The target is an SMI1 / KNR4 family protein from Pseudomonadota: MELGARLPHDYRESMKTDNGGEATIEEDDWELYPIKDNSDRKRLARTCNHIIAETKACFGFGNFPHHALAIASNGLGDQMVFLKESEQFKPEVYVWLHETGEIKLLASSFAKLEKL

The starting binder is an antibody Fv, its heavy (H:) and light (L:) chains each numbered sequentially: VH: EVQLVQSGAEVKKPGSSVKVSCKASGYTFNKYAISWVRQAPGQGLEWMGEIVPIVDYAYYAQKFQGRVTITADESTSTAYMELSSLRSEDTAVYYCARRLVNVSELFYWGQGTLVTVSS VL: NFMLTQPHSVSESPGKTVTISCTRSSGRIGRNILQWYQQRPGSAPTTVIYRASERPSGVPDRFSGSIDSSSNSASLTISGLKTEDEADYYCQSLKISLRQDVFGGGTKLTVL

Predicted structure:
Amino acid sequence: MELGARLPHDYRESMKTDNGGEATIEEDDWELYPIKDNSDRKRLARTCNHIIAETKACFGFGNFPHHALAIASNGLGDQMVFLKESEQFKPEVYVWLHETGEIKLLASSFAKLEKL
Amino acid sequence: EVQLVQSGAEVKKPGSSVKVSCKASGYTFNKYAISWVRQAPGQGLEWMGEIVPIVDYAYYAQKFQGRVTITADESTSTAYMELSSLRSEDTAVYYCARRLVNVSELFYWGQGTLVTVSS
Amino acid sequence: NFMLTQPHSVSESPGKTVTISCTRSSGRIGRNILQWYQQRPGSAPTTVIYRASERPSGVPDRFSGSIDSSSNSASLTISGLKTEDEADYYCQSLKISLRQDVFGGGTKLTVL
């Protein structure tokens, strides 16, 4: 809702099952930001929309793409992102490299990541 | 050039509260997070929480949830940590430390603030 | 959540080499998010190793760090020990998604 676009289906279902957590691709570890979970009062009280907060923080660096949504970090400052296209986020997962501002394809979909 | 200067030592009675300040200088306050770490006498480092000023959001260790409030005032480049319902076990040196958002290393630490809780 | 376990103390003679371990209880110990701090009495911690093996400017090259994936641990190695190395040493990691710092219990290094 606050994102202005729909999240990829496989990502939403994964976060509903296990909000946050770690994901691995090519032996690179990524920590997933939690998302808001309105499924009941206890979950709402324990979750927040960290993807929104972390994405806002990334805009402070000046070269973070305005159509990107940060969903994970590798601890070096790089961000795993979805890219917005029209009213939805594309299913592909990209990395934003903080030192160069470069965007590179990481996976064809979130389901291709190994979530731990 | 980067400095985190903390407020002075305090002596408090059990049941009261303490608010420690951490004034930052030499960098753009909003581009970094401020973490709070305490150390009781003869003990290890214990993380309490962190503020991300650009989004005005604080994260807390479960142990301190409900007793600690961490805030930031962007206009004065100052972070605050307030710990309530003080007990003698809260006697410690309280540190603030800075990290760039989304990196893990804490390179710049405040000088520490001794809080003594005595009956 | 995870814990970082360090030996309580280690000791060694001047000129020798000491290794301090830091074992992560669950989840993979990641080099990107592992630091070592030195703390002398009465002082704030200072970084001696970041990202598992990198030295900040001003830290002597006799300080080194490594990761052992099979034991899920990190090591701080100090060679050519000097009496000035006598301090407490902490490993630290970060639960990035929750911005939660995790410190090891600390290791007191005595140089005999």

No design here has been made or tested; all structures and binding effects are computed predictions.

## Round 1

In the binder, H:I54 of CDR-H2 rests against target A57, and L:R51 of CDR-L2 against target L76. Is a variant with H:I54W and L:R51Y worse at binding than the starting design?

Result: Yes, it is predicted to be worse, so neither swap stays. The tryptophan keeps the A57 contact and adds a hydrogen bond to its backbone, but the tyrosine finds no steady partner. Losing the contact with L76 may outweigh the gain.

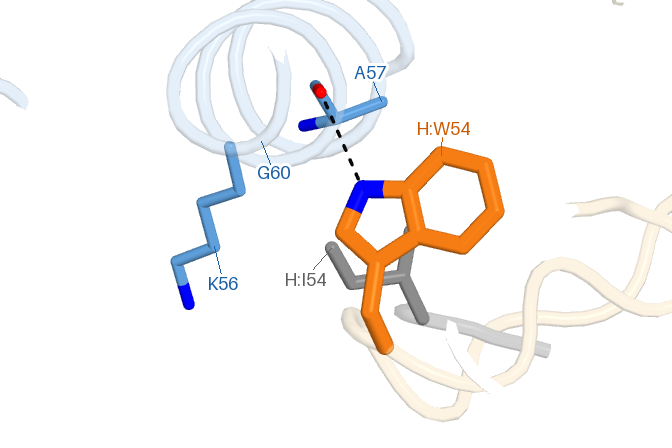
H:I54W near target K56, A57 and G60, with the old side chain gray, the new one orange and target residues blue. Only one of the repeated predictions is pictured each time, with dashes for its possible hydrogen bonds; the description keeps to bonds found in a majority of the models.

## Round 2

H:N102 in CDR-H3 only grazes a target patch that includes Y33, E54, G77 and Q79. Is binding preserved, improved or reduced following H:N102K?

Result: Preserved, in the prediction, and the starting design stays. The lysine forms a salt bridge with target E54, hydrogen-bonds to Y33 and the E54 backbone, and lies against F61, G77 and Q79. The cost of drawing a charge out of water may offset these gains.

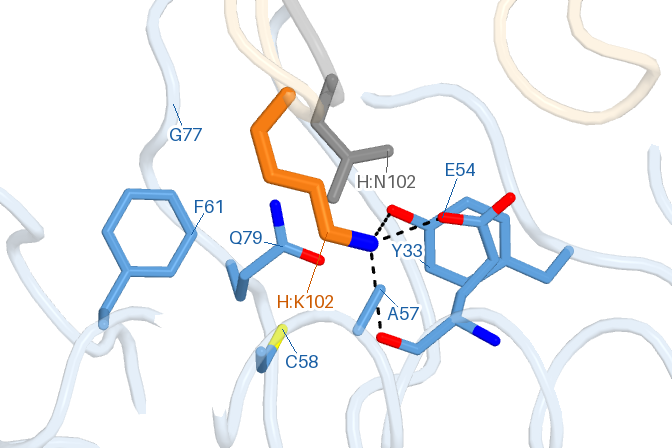
H:N102K with target Y33, E54, F61, G77 and Q79.

## Round 3

H:N102 sits loosely at that same patch, while L:I33 in CDR-L1 just brushes target E31 and G75. What happens if we go with H:N102P and L:I33P?

Result: Predicted binding gets weaker, and both swaps are dropped. H:P102 meets target F61 and L:P33 meets G75 and L76, but the binder shifts. H:V103 and L:N32 leave L76, and L:N32 loses its hydrogen bond to the N74 backbone. Proline restricts the backbone, so either swap could be distorting its loop.

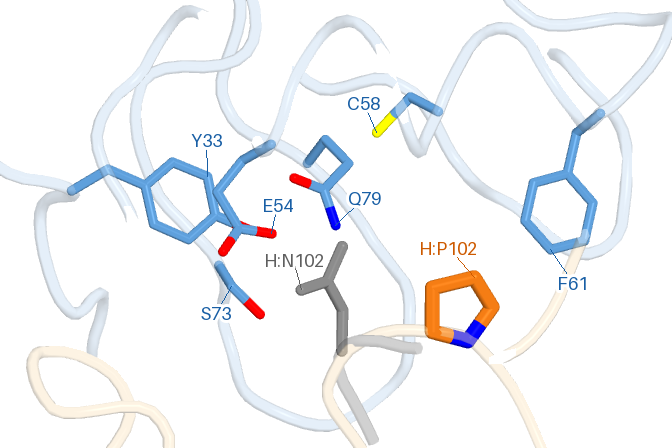
H:N102P with target Y33, E54, C58 and F61.

## Round 4

L:S97 in CDR-L3 makes backbone hydrogen bonds to target E31 and H50 and touches Y33. What's the binding verdict on L:S97F?

Result: Unfavorable, with weaker binding predicted, so the serine stays. The phenylalanine contacts target E31, P34 and H50 but gives up the H50 hydrogen bond. The bond from H:Y59 to E54 and the contact of H:V55 with K56 also go, suggesting that the bulky ring disturbs the wider fit.

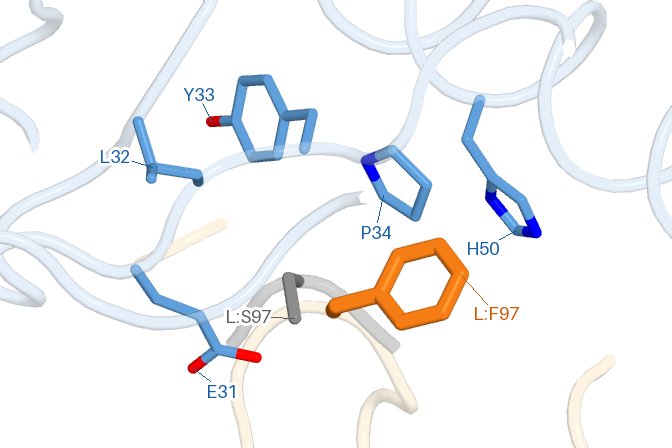
L:S97F with target E31, Y33, P34 and H50.

## Round 5

L:G30 in CDR-L1 has no lasting contact with the target. Can I order L:G30N without worrying about losing binding?

Result: Yes, binding is expected to improve, and this becomes the best design so far. The asparagine only skims target D29 and N74, while L:I33 settles against G75. Such light contacts explain little; replacing a flexible glycine may steady the loop.

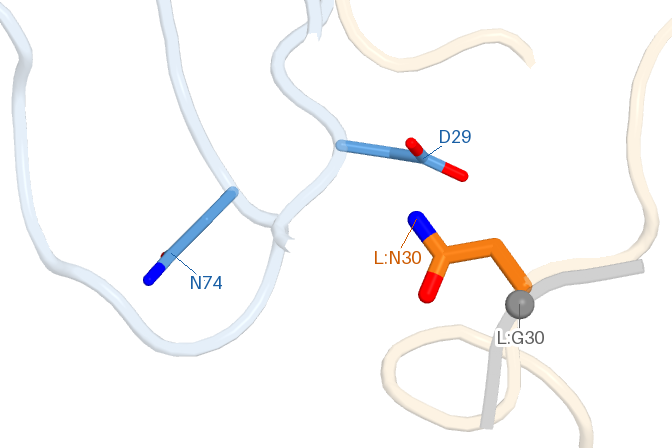
L:G30N with target D29 and N74.

## Round 6

With L:G30N in place, H:N102 rests on target G77, their backbones joined by a hydrogen bond. I only have budget for variants that improve binding, so does H:N102K qualify?

Result: It doesn't; predicted binding is about flat, and the swap is set aside. The lysine keeps the G77 bond and again engages target Y33, E54, F61 and Q79. As before, burying its charge may cost what these contacts earn.

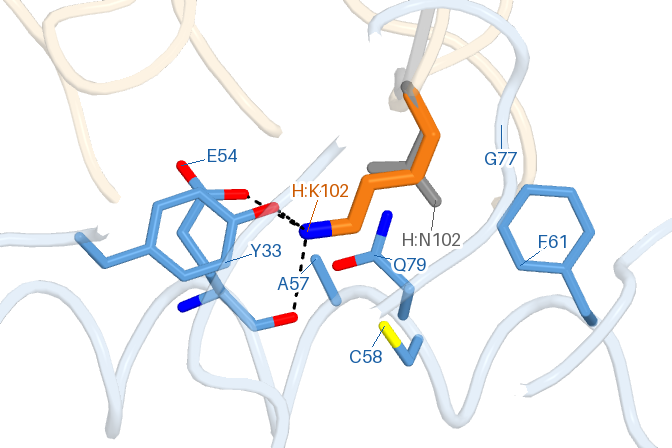
H:N102K among target Y33, E54, F61, G77 and Q79.

## Round 7

H:I54 touches target A57. L:I96 in CDR-L3 lies against target E31 and S73, with a backbone hydrogen bond to E31. Is a variant with H:I54T and L:I96L worse than the best design so far?

Result: No, it is predicted to be roughly equivalent, and it is not adopted. The threonine lets go of A57, while the leucine holds E31 and trades S73 for G75. New contacts from H:N102 to G77 and from L:S97 to E31 may make up the difference.

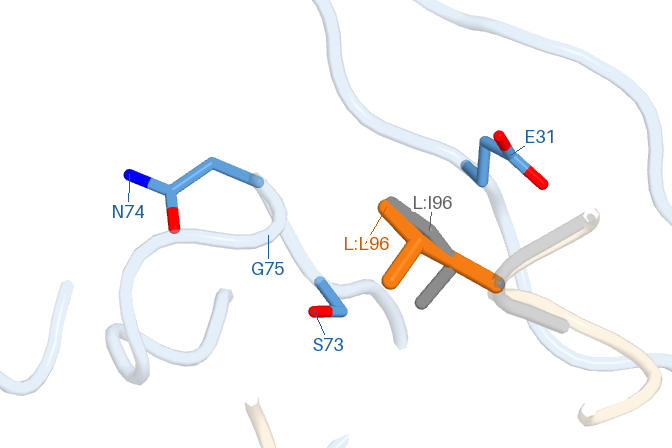
L:I96L with target E31, S73, N74 and G75.

## Round 8

H:V55 in CDR-H2 leans on target K56, and L:K95 in CDR-L3 scarcely reaches target E31. Is binding preserved, improved or reduced following H:V55W and L:K95H?

Result: Greatly reduced, by prediction, and the pair is discarded. The binder cannot be placed reliably on the target, so there are no contacts to interpret. Tryptophan may be too large for the valine's space, but either swap could be responsible.

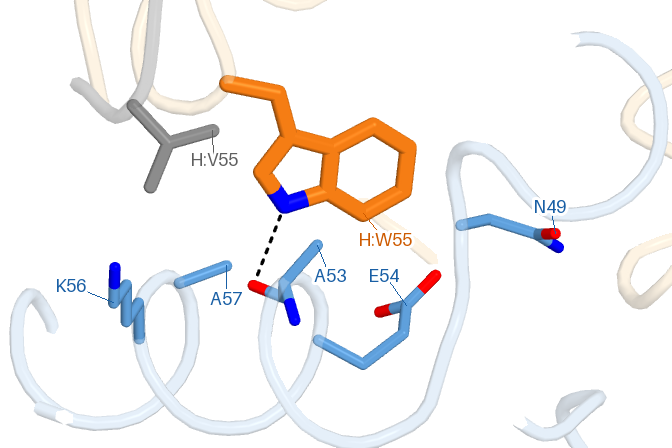
H:V55W with target A53, E54, K56 and A57.

## Round 9

L:I33 now contacts target G75, while L:S97 touches Y33 and makes its backbone bonds to E31 and H50. What happens if we go with L:I33A and L:S97D?

Result: Modelled binding gets much weaker, so neither is kept. The short alanine loses G75, and the aspartate puts a negative charge beside the negative E31, losing the backbone bond to it. Repulsion and lost packing probably both contribute.

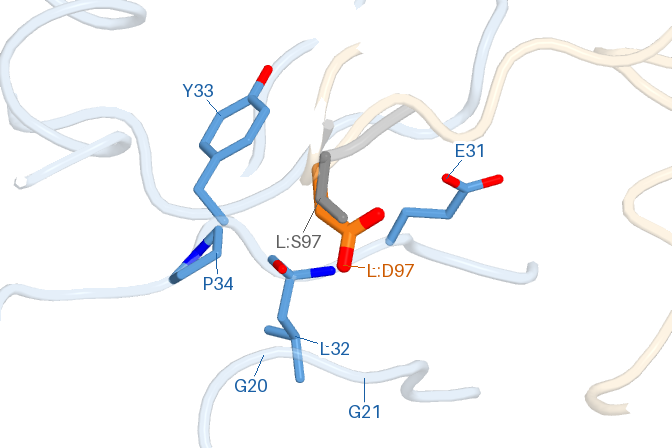
L:S97D with target E31, L32, Y33 and P34.

## Round 10

L:I96 fits against target E31 and S73, and its CDR-L3 neighbor L:L98 lightly brushes P34 and H50. What's the binding verdict on L:I96V with L:L98A?

Result: Unfavorable, as computed binding weakens, and both are dropped. The valine retains the E31 contacts but misses S73, and the alanine only grazes H50. Shortening both side chains likely leaves this surface less well filled.

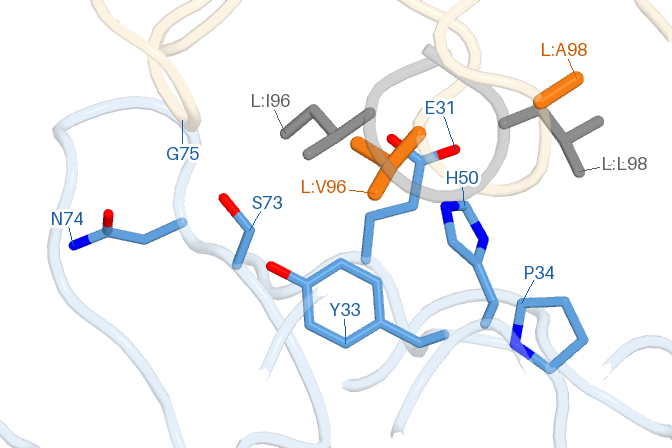
L:I96V and L:L98A with target E31, P34, H50 and S73.

## Round 11

L:N32 in CDR-L1 hydrogen-bonds to the backbone of target N74 and touches L76, while L:I96 still covers E31 and S73. Can I order L:N32F with L:I96E without worrying about losing binding?

Result: No, binding is expected to drop sharply, and the pair is rejected. No trustworthy bound arrangement emerges, leaving only chemistry to suggest why. A phenylalanine side chain cannot replace asparagine's hydrogen bonding, and glutamate would bring a like charge toward target E31.

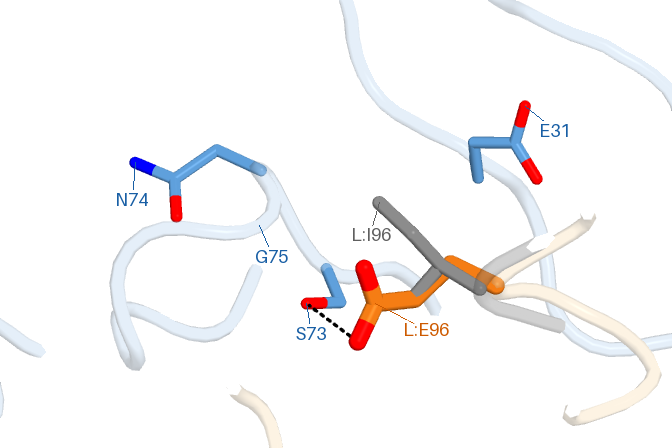
L:I96E with target E31, S73, N74 and G75.

## Round 12

H:N102 touches target G77 and shares a backbone bond with it, and L:I33 sits against G75. If my budget covers only improvements, does H:N102K with L:I33L qualify?

Result: It qualifies; predicted binding goes up, and both swaps join L:G30N in the best design so far. The lysine again bonds to target E54 and Y33, and the leucine keeps G75. Elsewhere, L:N32 gains contact with G75, H:V55 with A57 and L:S97 with E31. Since the lysine alone changes little, the gain seems to come from the leucine or from the combination.

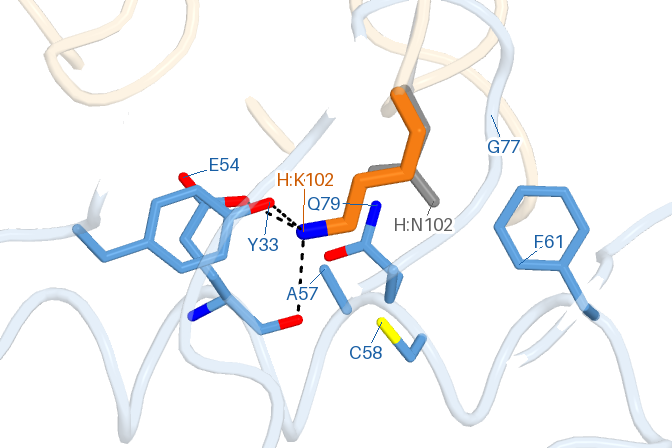
H:N102K beside target Y33, E54, F61, G77 and Q79.

## Round 13

In CDR-H2, H:I54 rests on target A57, while H:Y57, which touches C48 in the starting design, now has no steady partner. Is a variant with H:I54Y and H:Y57I worse than the best design so far?

Result: No, it is predicted to be better, and both swaps are carried forward. H:Y54 lies against target F59 and G60, and H:I57 against A53. The loop appears to fit this helix more closely, though the credit cannot be divided between the swaps.

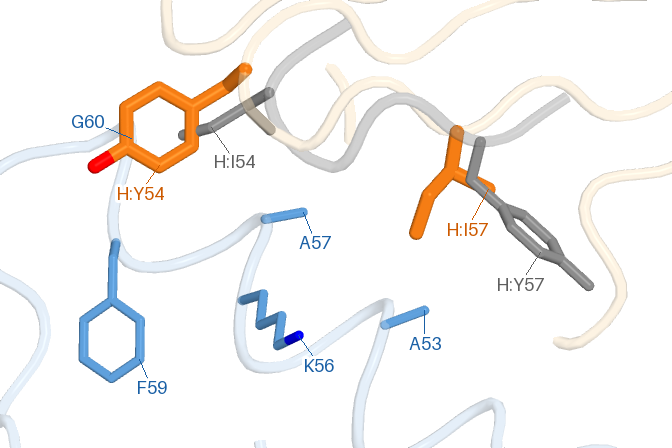
H:I54Y and H:Y57I with target A53, A57, F59 and G60.

## Round 14

The new H:I57 makes a nonpolar contact with target A53. Is binding preserved, improved or reduced following H:I57T?

Result: Greatly reduced in the prediction, so the isoleucine stays. The threonine makes no lasting contact, H:V101 comes away from target F61, and L:S97 loses its backbone bond to H50. This lone swap suggests that a smaller, more polar side chain cannot cover A53, and that this contact helps seat other loops.

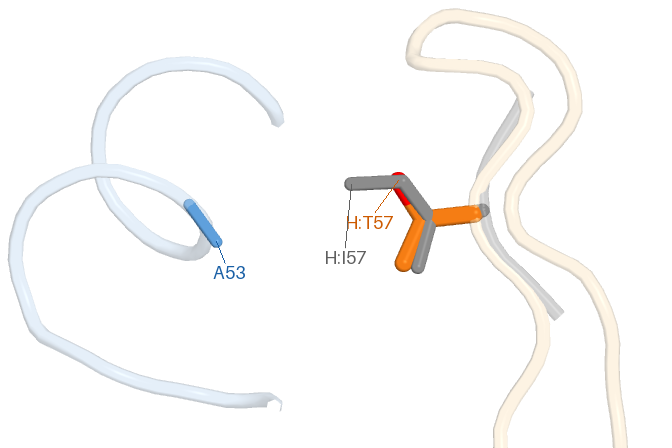
H:I57T with target A53.

## Round 15

H:Y54 covers target F59 and G60, while H:S104 in CDR-H3 hardly meets G75. What happens if we go with H:Y54T and H:S104Q?

Result: Predicted binding gets much weaker, and neither swap is kept. The threonine merely grazes target A57, and the glutamine stays marginal at G75. H:L100 also loses F61, and H:K102 its bond to Y33. Threonine is tolerated here in round 7, where it replaces isoleucine, so the cost may lie in removing the aromatic ring, although the glutamine could share the blame.

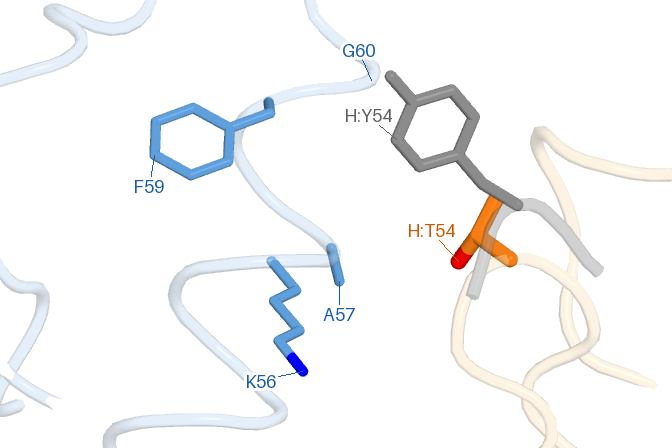
H:Y54T with target K56, A57, F59 and G60.

## What the target wants

The best design overall comes from round 13, carries H:I54Y, H:Y57I, H:N102K, L:G30N and L:I33L, and is predicted to bind far better than the start: VH: EVQLVQSGAEVKKPGSSVKVSCKASGYTFNKYAISWVRQAPGQGLEWMGEIVPYVDIAYYAQKFQGRVTITADESTSTAYMELSSLRSEDTAVYYCARRLVKVSELFYWGQGTLVTVSS VL: NFMLTQPHSVSESPGKTVTISCTRSSGRINRNLLQWYQQRPGSAPTTVIYRASERPSGVPDRFSGSIDSSSNSASLTISGLKTEDEADYYCQSLKISLRQDVFGGGTKLTVL

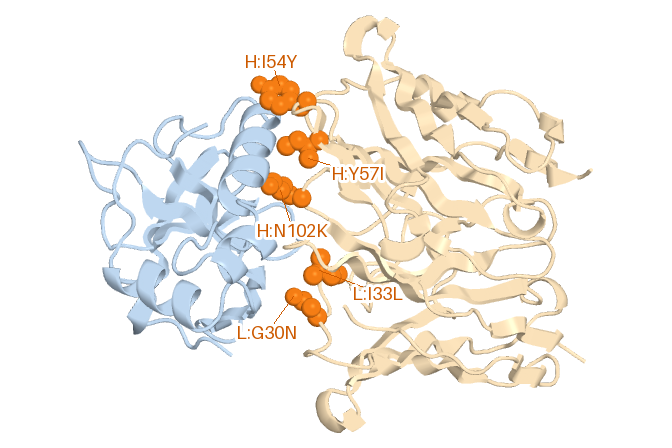
The final complex, with the target pale blue, the binder pale orange and side chains that differ from the start as orange spheres.

Along the target's helical surface from A53 to F61, the predictions favor nonpolar cover: isoleucine at H:57, which has the clearest support, and probably tyrosine at H:54. H:V55 meets K56, while H:L100 and H:V101 meet F61. Target E54 takes positive partners in L:R99 and H:K102, though that lysine is part of a gain only alongside L:I33L.

At the target's N74 to L76 loop, they favor asparagine over glycine at L:30 and an aliphatic side chain such as leucine at L:33. L:N32 supplies a hydrogen bond, and H:V103 and L:R51 cover L76. Near the acidic E22, D29 and E31, the favored design keeps the positive L:R28 and L:K95, a hydrophobic side chain of isoleucine's size at L:96, and a small, neutral serine at L:97 whose backbone bonds to E31 and H50.

The predictions argue against a bulky ring at L:97 and a small polar residue at H:57. Less certainly, because these swaps come in pairs, they also disfavor acidic side chains near target E31, prolines at H:102 and L:33, tryptophans at H:54 or H:55, and trimming the light chain's nonpolar contacts.